# Side-chain swaps in a nanobody against Sm D2

The target was small nuclear ribonucleoprotein Sm D2 from Lotharella.

Target sequence: MDDNNSKFGSGPFILLKKSLTASAKIYVLTNDHHKFTGYLRSFDKHCNLIIENVTEIWHEKKKNNKKIITKEKYSPIIFLRGDTIIIVSKFHAN

Starting nanobody, numbered sequentially rather than by an antibody scheme: QVQLQESGGGLVQPGGSLRLSCAASGSTSSIDINGWYRQAPGKQRELVAAINKDGDTIYADSVKGRFTISRDNAKNTVYLQMNSLKPEDTAVYYCTATVNSINKRYWGQGTQVTVSS

Folding the sequences together gives this model.
Amino acid sequence: MDDNNSKFGSGPFILLKKSLTASAKIYVLTNDHHKFTGYLRSFDKHCNLIIENVTEIWHEKKKNNKKIITKEKYSPIIFLRGDTIIIVSKFHAN
Amino acid sequence: QVQLQESGGGLVQPGGSLRLSCAASGSTSSIDINGWYRQAPGKQRELVAAINKDGDTIYADSVKGRFTISRDNAKNTVYLQMNSLKPEDTAVYYCTATVNSINKRYWGQGTQVTVSS
């Protein structure tokens, strides 16, 4: 029996598999420079992710001044497509 | 508001198949993600399958290759086709619908699936 464990236990998905098994919080940076943190619940061979209890953080420059404003959004669940992801890592709070 | 009603659970022998249905009513056009979760006695509730607005799907490793989530938008109904059922699939199955714009997740009442000889 060939199973998904053997496939994901070798190569680039080791972090995702370990995070899924540990119910660990992960960090994801997407190509629009949005940062997501939440609990990984599933992933596939295309690096599509289901993450729960998600905090999304990004930065915007206000039109009429030089200040950069930090925005934050909570989502109960997010489907992130693998083709939008730049970085996946373990979440480490200070 | 979204209301969800599950059906299709029951008793089945190992190796058998069941098809769960989750009919949605109310403001269904705002749903971002539909999902199926299950909870066996003494275990934490776990994600089984999810489908987004674009029809992308994802599955728990334990059901991959055996279960298929699908959606019929004309009927506002989400399905879980469960094939090659095993005793460890025995659980209460819950459908969900999530509307991220209002941070709201809706849950069905649950339907029992029992796989036993």

All structures and effects on binding here were computed predictions, not measurements.

## CDR2 and the neighbouring loops

The first mutant combined N52M, D56I, T57M and N100M. Binder Asn52 and Asp56 lay against target Phe79, with Asp56 also salt-bridged to target Arg81. Binder Thr57 was peripheral, while Asn100 hydrogen-bonded to the target's Ile77 backbone. This form was predicted to perform far worse than its parent, the starting nanobody. No reliable pose emerged, perhaps because greasy side chains could not replace those polar links.

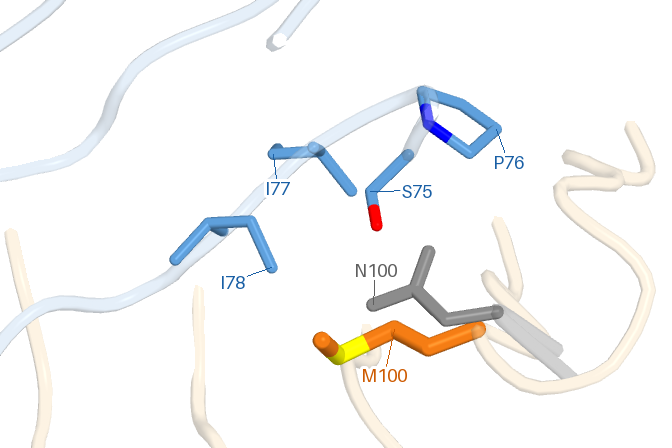
N100M overlaid on the parent's pose near target Ser75 to Ile78, with the old side chain gray, the new orange and the target blue. These views use one predicted model apiece and draw its polar contacts as dashes; the text follows the consensus of the predictions, so the two can differ.

Next came I33V, A50T, D56P and R105P. Binder Ile33 covered target Ile77 to Phe79, Ala50 met target Ile50, and Arg105 held target Glu52 and the Pro76 backbone. Against the parent, this set lost heavily on predicted binding. Its placement was uncertain, and two prolines may have strained the loops.

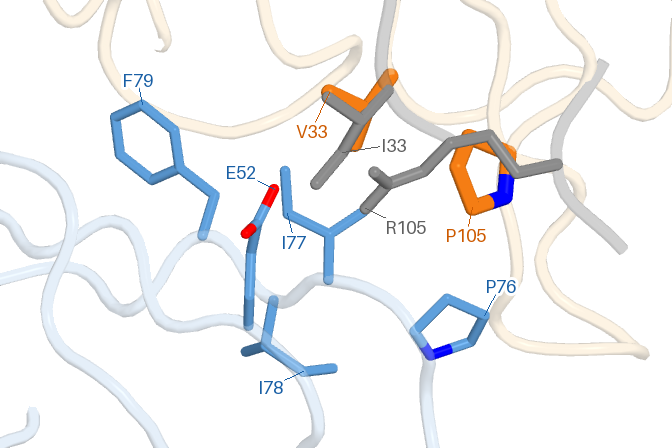
I33V and R105P on the parent's pose, near target Glu52 and Pro76 to Phe79.

I33Q, N52F, I58T and Y59K reached further along CDR2, where Ile58 nestled among target Ser42, Phe43, Ile50 and Phe79, and the Tyr59 backbone bonded to target Ser42. The mutant was dropped, with much weaker computed binding. It found no settled pose, possibly because polar groups suited the hydrophobic patch poorly.

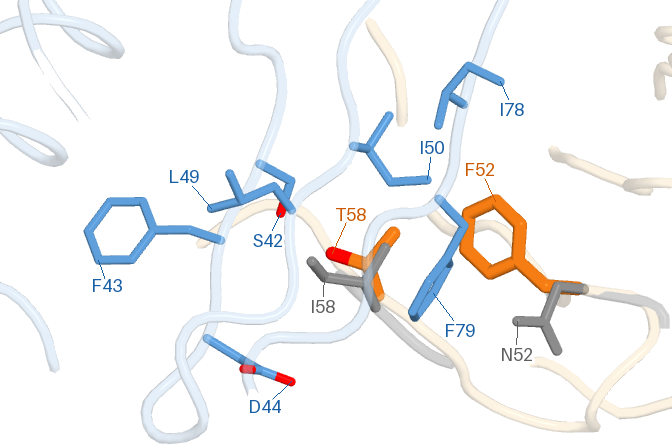
I58T and N52F on the parent's pose, near target Ser42, Ile50 and Phe79.

I33V, A50G, I58V and N103L trimmed three packing residues and replaced binder Asn103, which rested on target Tyr74. The combination was strongly unfavorable for modelled binding. Without a dependable pose, the contacts offered no explanation.

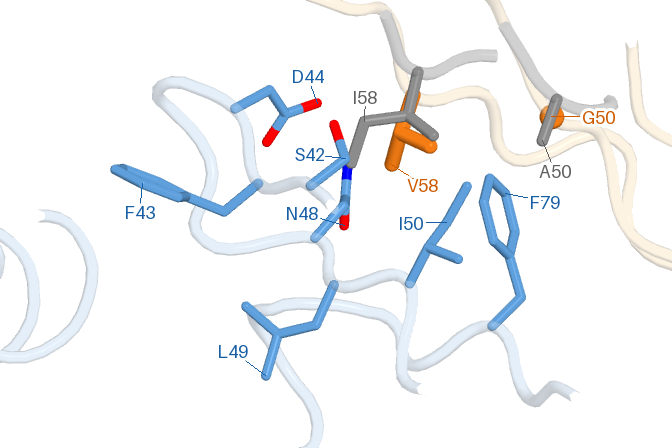
I58V and A50G beside target Ser42, Ile50 and Phe79.

I58A and N100E altered the broadly packed CDR2 isoleucine and the asparagine bonded to target Ile77. This form was expected to perform worse than the parent. Binder Ala58 still met target Ile50 and Phe79, but Glu100 only grazed target Lys73 and Ile77. The missing backbone bond plausibly mattered, though neither swap was tested alone.

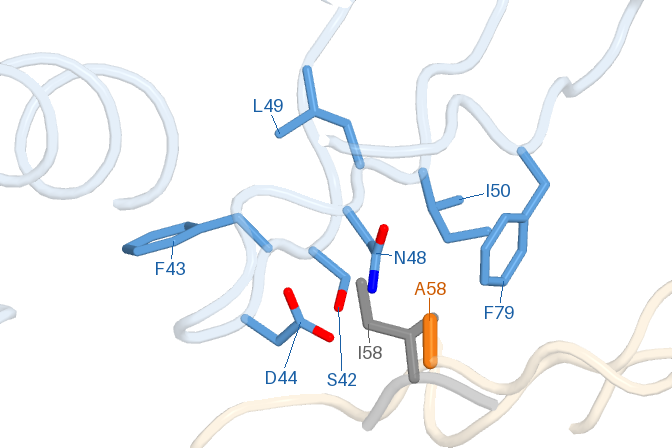
I58A among target Ser42, Phe43, Ile50 and Phe79.

## CDR3 and the strand around target Ile77

I33Y, T57S, N100D and K104I changed two binder residues touching target Ile77 and two marginal ones, including Lys104 near target Pro76. The set likely lost by a wide margin on predicted binding. No trustworthy pose remained; tyrosine may have been too bulky, and aspartate lacks asparagine's hydrogen-bond donor.

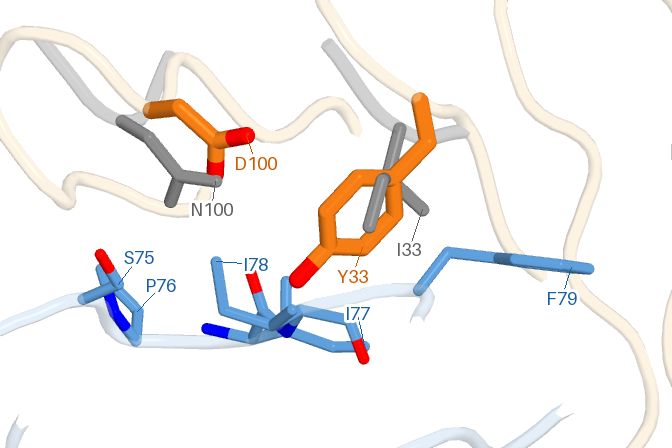
I33Y and N100D on the parent's pose, along target Ser75 to Phe79.

D56N, T57S, N100K and R105M included the binder's partners for target Arg81, Ile77 and Glu52. This mutant was discarded, being predicted to bind worse. Asn56 hydrogen-bonded to target Arg81, Met105 lay on target Pro76 and Ile77, and Asn103 traded packing for a bond to the target's Tyr74 backbone. Lys100 merely brushed target Lys73, so the lost Ile77 bond was again a suspect.

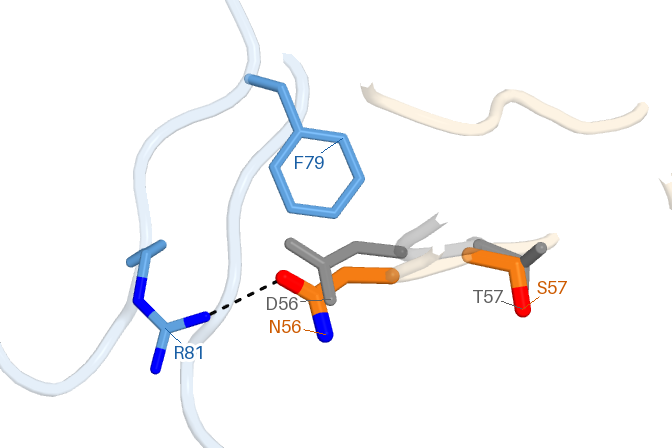
D56N and T57S beside target Phe79 and Arg81.

D56N, N100S and R105E revisited the same polar links. Together they were highly unfavorable for computed binding. The pose was unresolved, though repulsion between binder Glu105 and target Glu52 could have contributed.

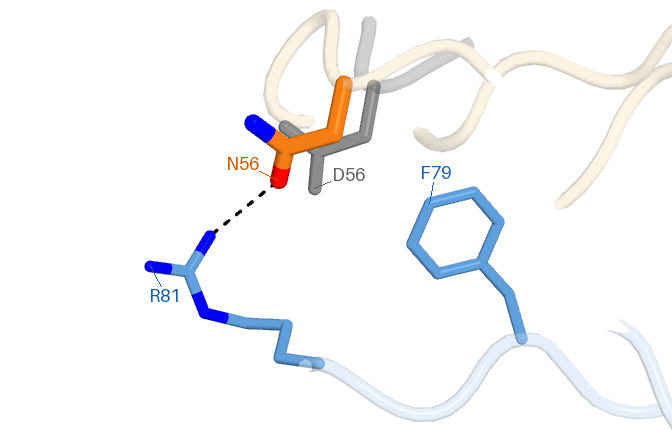
D56N near target Phe79 and Arg81.

N100R and N103S replaced the asparagines resting on target Ser75 and Tyr74. This form was predicted to perform better and became the parent. Arg100 formed a salt bridge with target Glu56, leaned on target Ile78 and bonded through its backbone to target Lys73, despite their like charges. Ser103 kept the packing on target Tyr74 and bonded to its backbone. Either swap could have secured CDR3 along the strand.

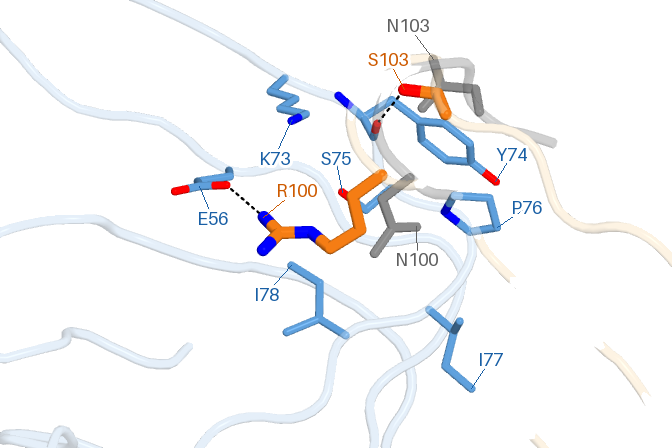
N100R and N103S with target Glu56 and Lys73 to Ile78.

On that parent, Y59L, T98W and R100K changed the tyrosine at target Ser42, the threonine on target Pro76 and Ile77, and the new arginine. They lost badly on modelled binding. No convincing pose appeared, and tryptophan may have overfilled the threonine's niche.

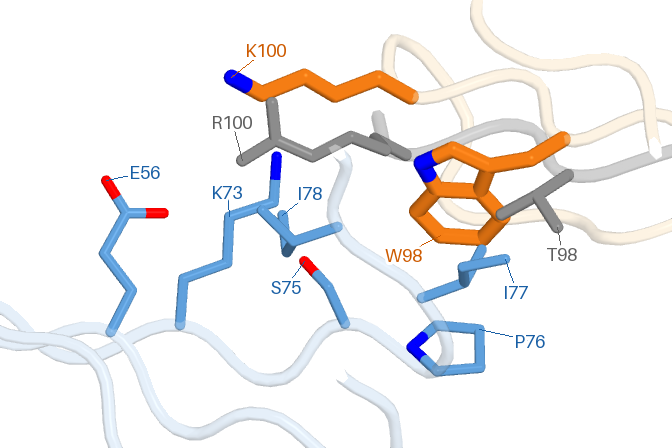
R100K and T98W near target Glu56, Lys73, Pro76 and Ile77.

I33Y, R100K and R105K enlarged the residue over target Ile77 and replaced the arginines paired with target Glu56 and Glu52. The mutant was dropped for much poorer predicted binding. It had no clear pose despite keeping both charges, suggesting tyrosine crowding or lysine's more limited hydrogen bonding.

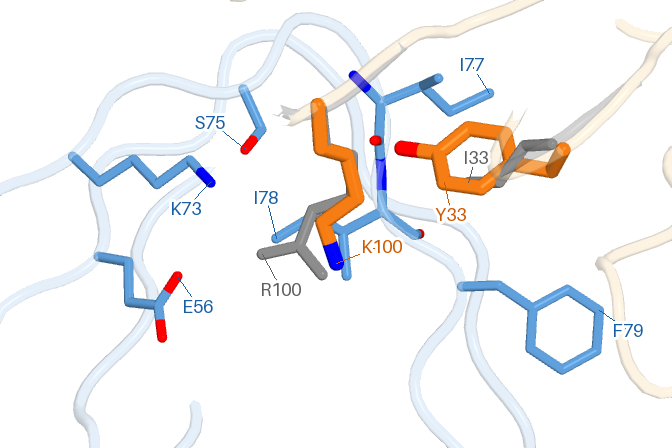
R100K and I33Y on the parent's pose, near target Glu56, Ile77 and Phe79.

## The patch around target Phe79 and its margins

A50F and K104V changed the alanine against target Ile50 and the lysine skimming target Pro76. The pair was very unfavorable for expected binding. Placement was unreliable, perhaps because a phenyl ring could not fit where a methyl group had sat.

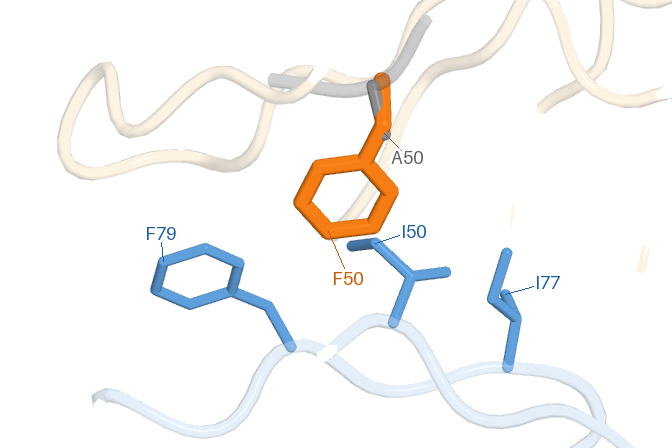
A50F beside target Ile50, Ile77 and Phe79.

I58G, Y59K and R105M removed the isoleucine spanning target Ser42, Ile50 and Phe79, changed its neighbour and replaced the arginine paired with target Glu52. This form was computed to perform better and was carried forward. Gly58 made little contact and Ala50 left target Ile50, but Lys59 kept the backbone bond to target Ser42. Met105 covered target Pro76 and Ile77, and framework Leu47 also reached target Ile77. This new hydrophobic packing may have outweighed the losses, although R105M had also appeared in a losing mutant.

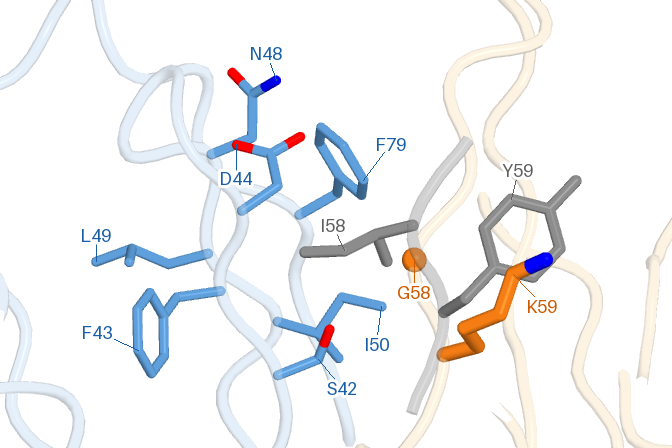
I58G and Y59K near target Ser42, Phe43, Ile50 and Phe79.

S30G, I33V, D56S and R100N followed. Binder Ser30 had no steady contact, Ile33 covered target Ile77 to Phe79, and Asp56 and Arg100 paired with target Arg81 and Glu56, respectively. The set won on predicted binding and became the parent. Val33 retained target Ile77 and Phe79, Ser56 scarcely met the target, and Asn100 regained target Ser75 and the Ile77 backbone bond. Both salt bridges thus seemed dispensable, but the contacts did not clearly explain the gain.

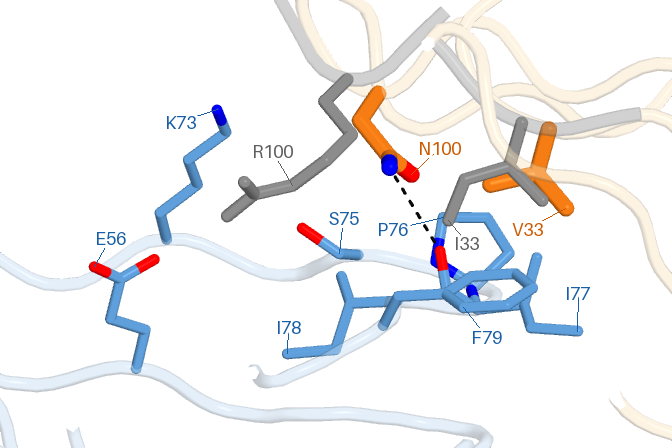
R100N and I33V with target Glu56, Ser75, Ile77 and Phe79.

N52I and K104Y replaced the asparagine on target Phe79 and the lysine at the edge of target Pro76. The mutant was set aside, with far weaker modelled binding. No stable placement was found to show why.

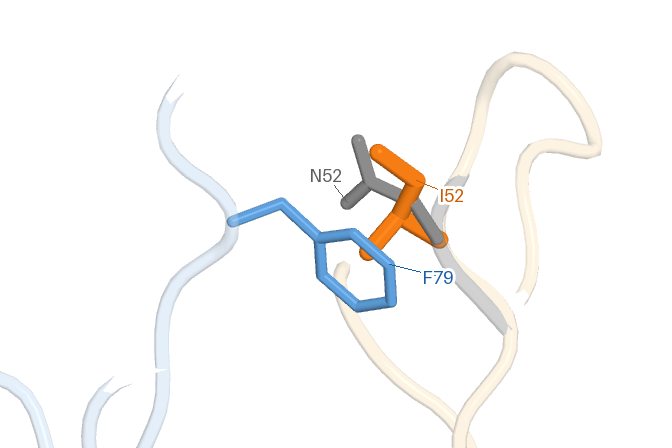
N52I on the parent's pose, beside target Phe79.

N52V and K104Y put a smaller branched residue at the same Phe79 contact. This pair was also strongly unfavorable for predicted binding. Val52 still touched target Phe79 and Tyr104 stayed peripheral, but binder Ala50 lost the contact it had acquired with target Phe79, and Asn100 lost its backbone bond. The nanobody may have shifted, through either swap.

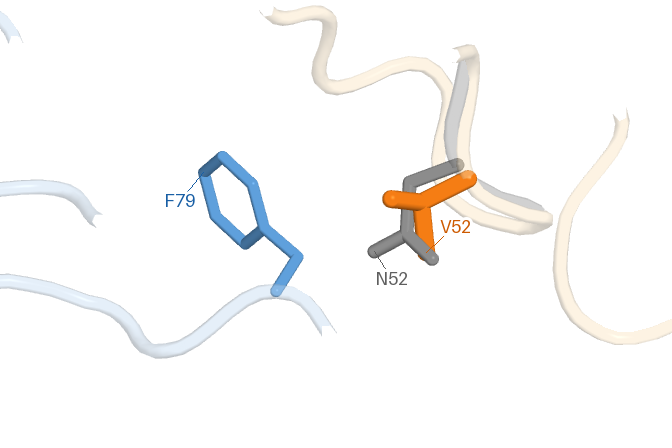
N52V against target Phe79.

T57L and G58Y enlarged two binder residues that only skimmed target Phe79. This form was expected to perform far worse. Tyr58 packed against target Ser42, Ile50 and Phe79, yet Leu47 lost target Arg41 and Ile77, and Lys59 lost its bond to target Ser42. The added bulk probably levered neighbouring contacts apart.

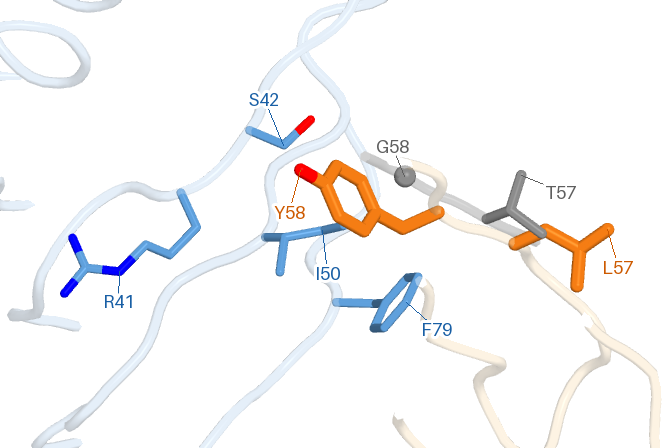
G58Y and T57L near target Arg41, Ser42, Ile50 and Phe79.

A50D and T57Q changed the alanine on target Phe79 and the threonine at that ring's edge. Against the parent, they lost heavily on computed binding. No credible pose resulted, and burying a carboxylate in a hydrophobic patch was a likely cost.

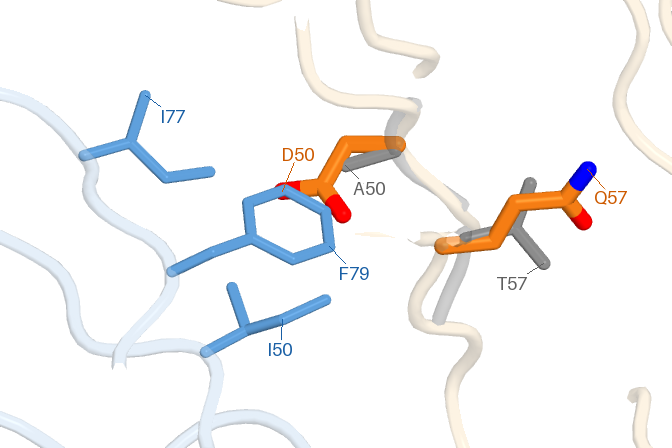
A50D and T57Q on the parent's pose, near target Ile50, Ile77 and Phe79.

A50L, S56V, S103T and K104R enlarged two residues near target Phe79, the serine bonded to target Tyr74 and the lysine near target Pro76. The mutant was dropped, being predicted to bind far worse. Its pose was undetermined, with crowding one possible cause.

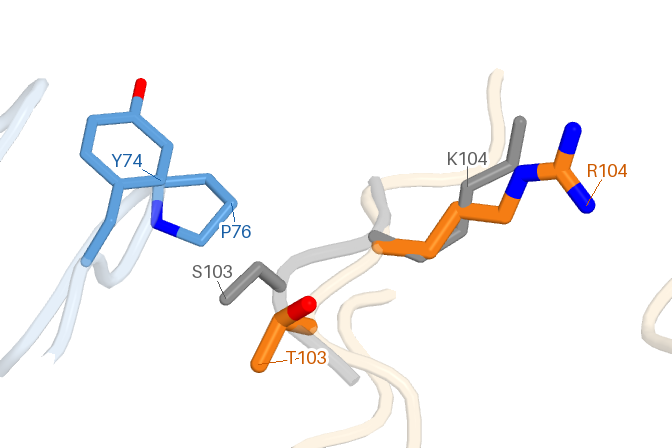
S103T and K104R on the parent's pose, beside target Tyr74 and Pro76.

## The whole interface

The best design carried S30G, I33V, D56S, I58G, Y59K, N103S and R105M, with Asn100 restored. It had a confidently modelled interface and was predicted to bind far better than the starting nanobody.

Final sequence: QVQLQESGGGLVQPGGSLRLSCAASGSTSGIDVNGWYRQAPGKQRELVAAINKDGSTGKADSVKGRFTISRDNAKNTVYLQMNSLKPEDTAVYYCTATVNSISKMYWGQGTQVTVSS

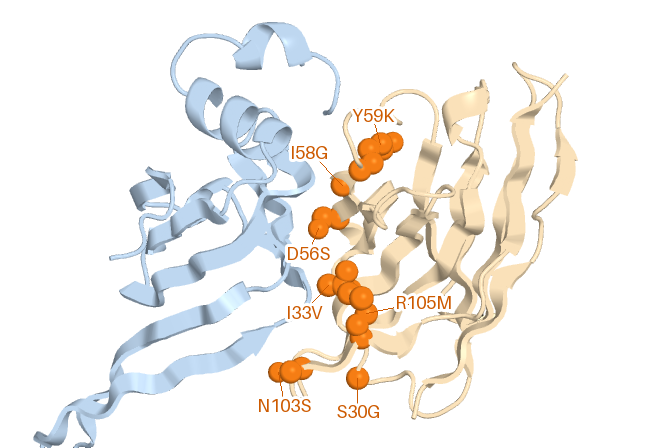
The final complex, with the target pale blue, the binder pale orange and side chains that differ from the start as orange spheres.

The predictions favored modest side chains over target Pro76, Ile77 and Phe79, supplied by hydrophobic Val33, Leu47, Ala50 and Met105 and neutral, polar Asn52 and Thr98 of the binder. They also favored hydrogen bonds involving backbone: Asn100 to target Ile77, Ser103 to target Tyr74, and the main chain of Lys59 to target Ser42. Arginine was the only alternative at binder position 100 to appear in a winner. From the framework, Tyr37 bonded to target Glu52 and Asp61 paired with target Lys17, whereas the loops' salt bridges proved expendable.

The predictions disfavored mutants with aromatic bulk at binder positions 33, 50, 58 or 98, acids at 50, 100 or 105, or prolines at 56 and 105. Every mutant replacing binder Ala50, Asn52, Thr57 or Lys104 also lost. Because swaps always came in groups, these remained inferences, but they pointed to a compact binding face lying close along the target's strand.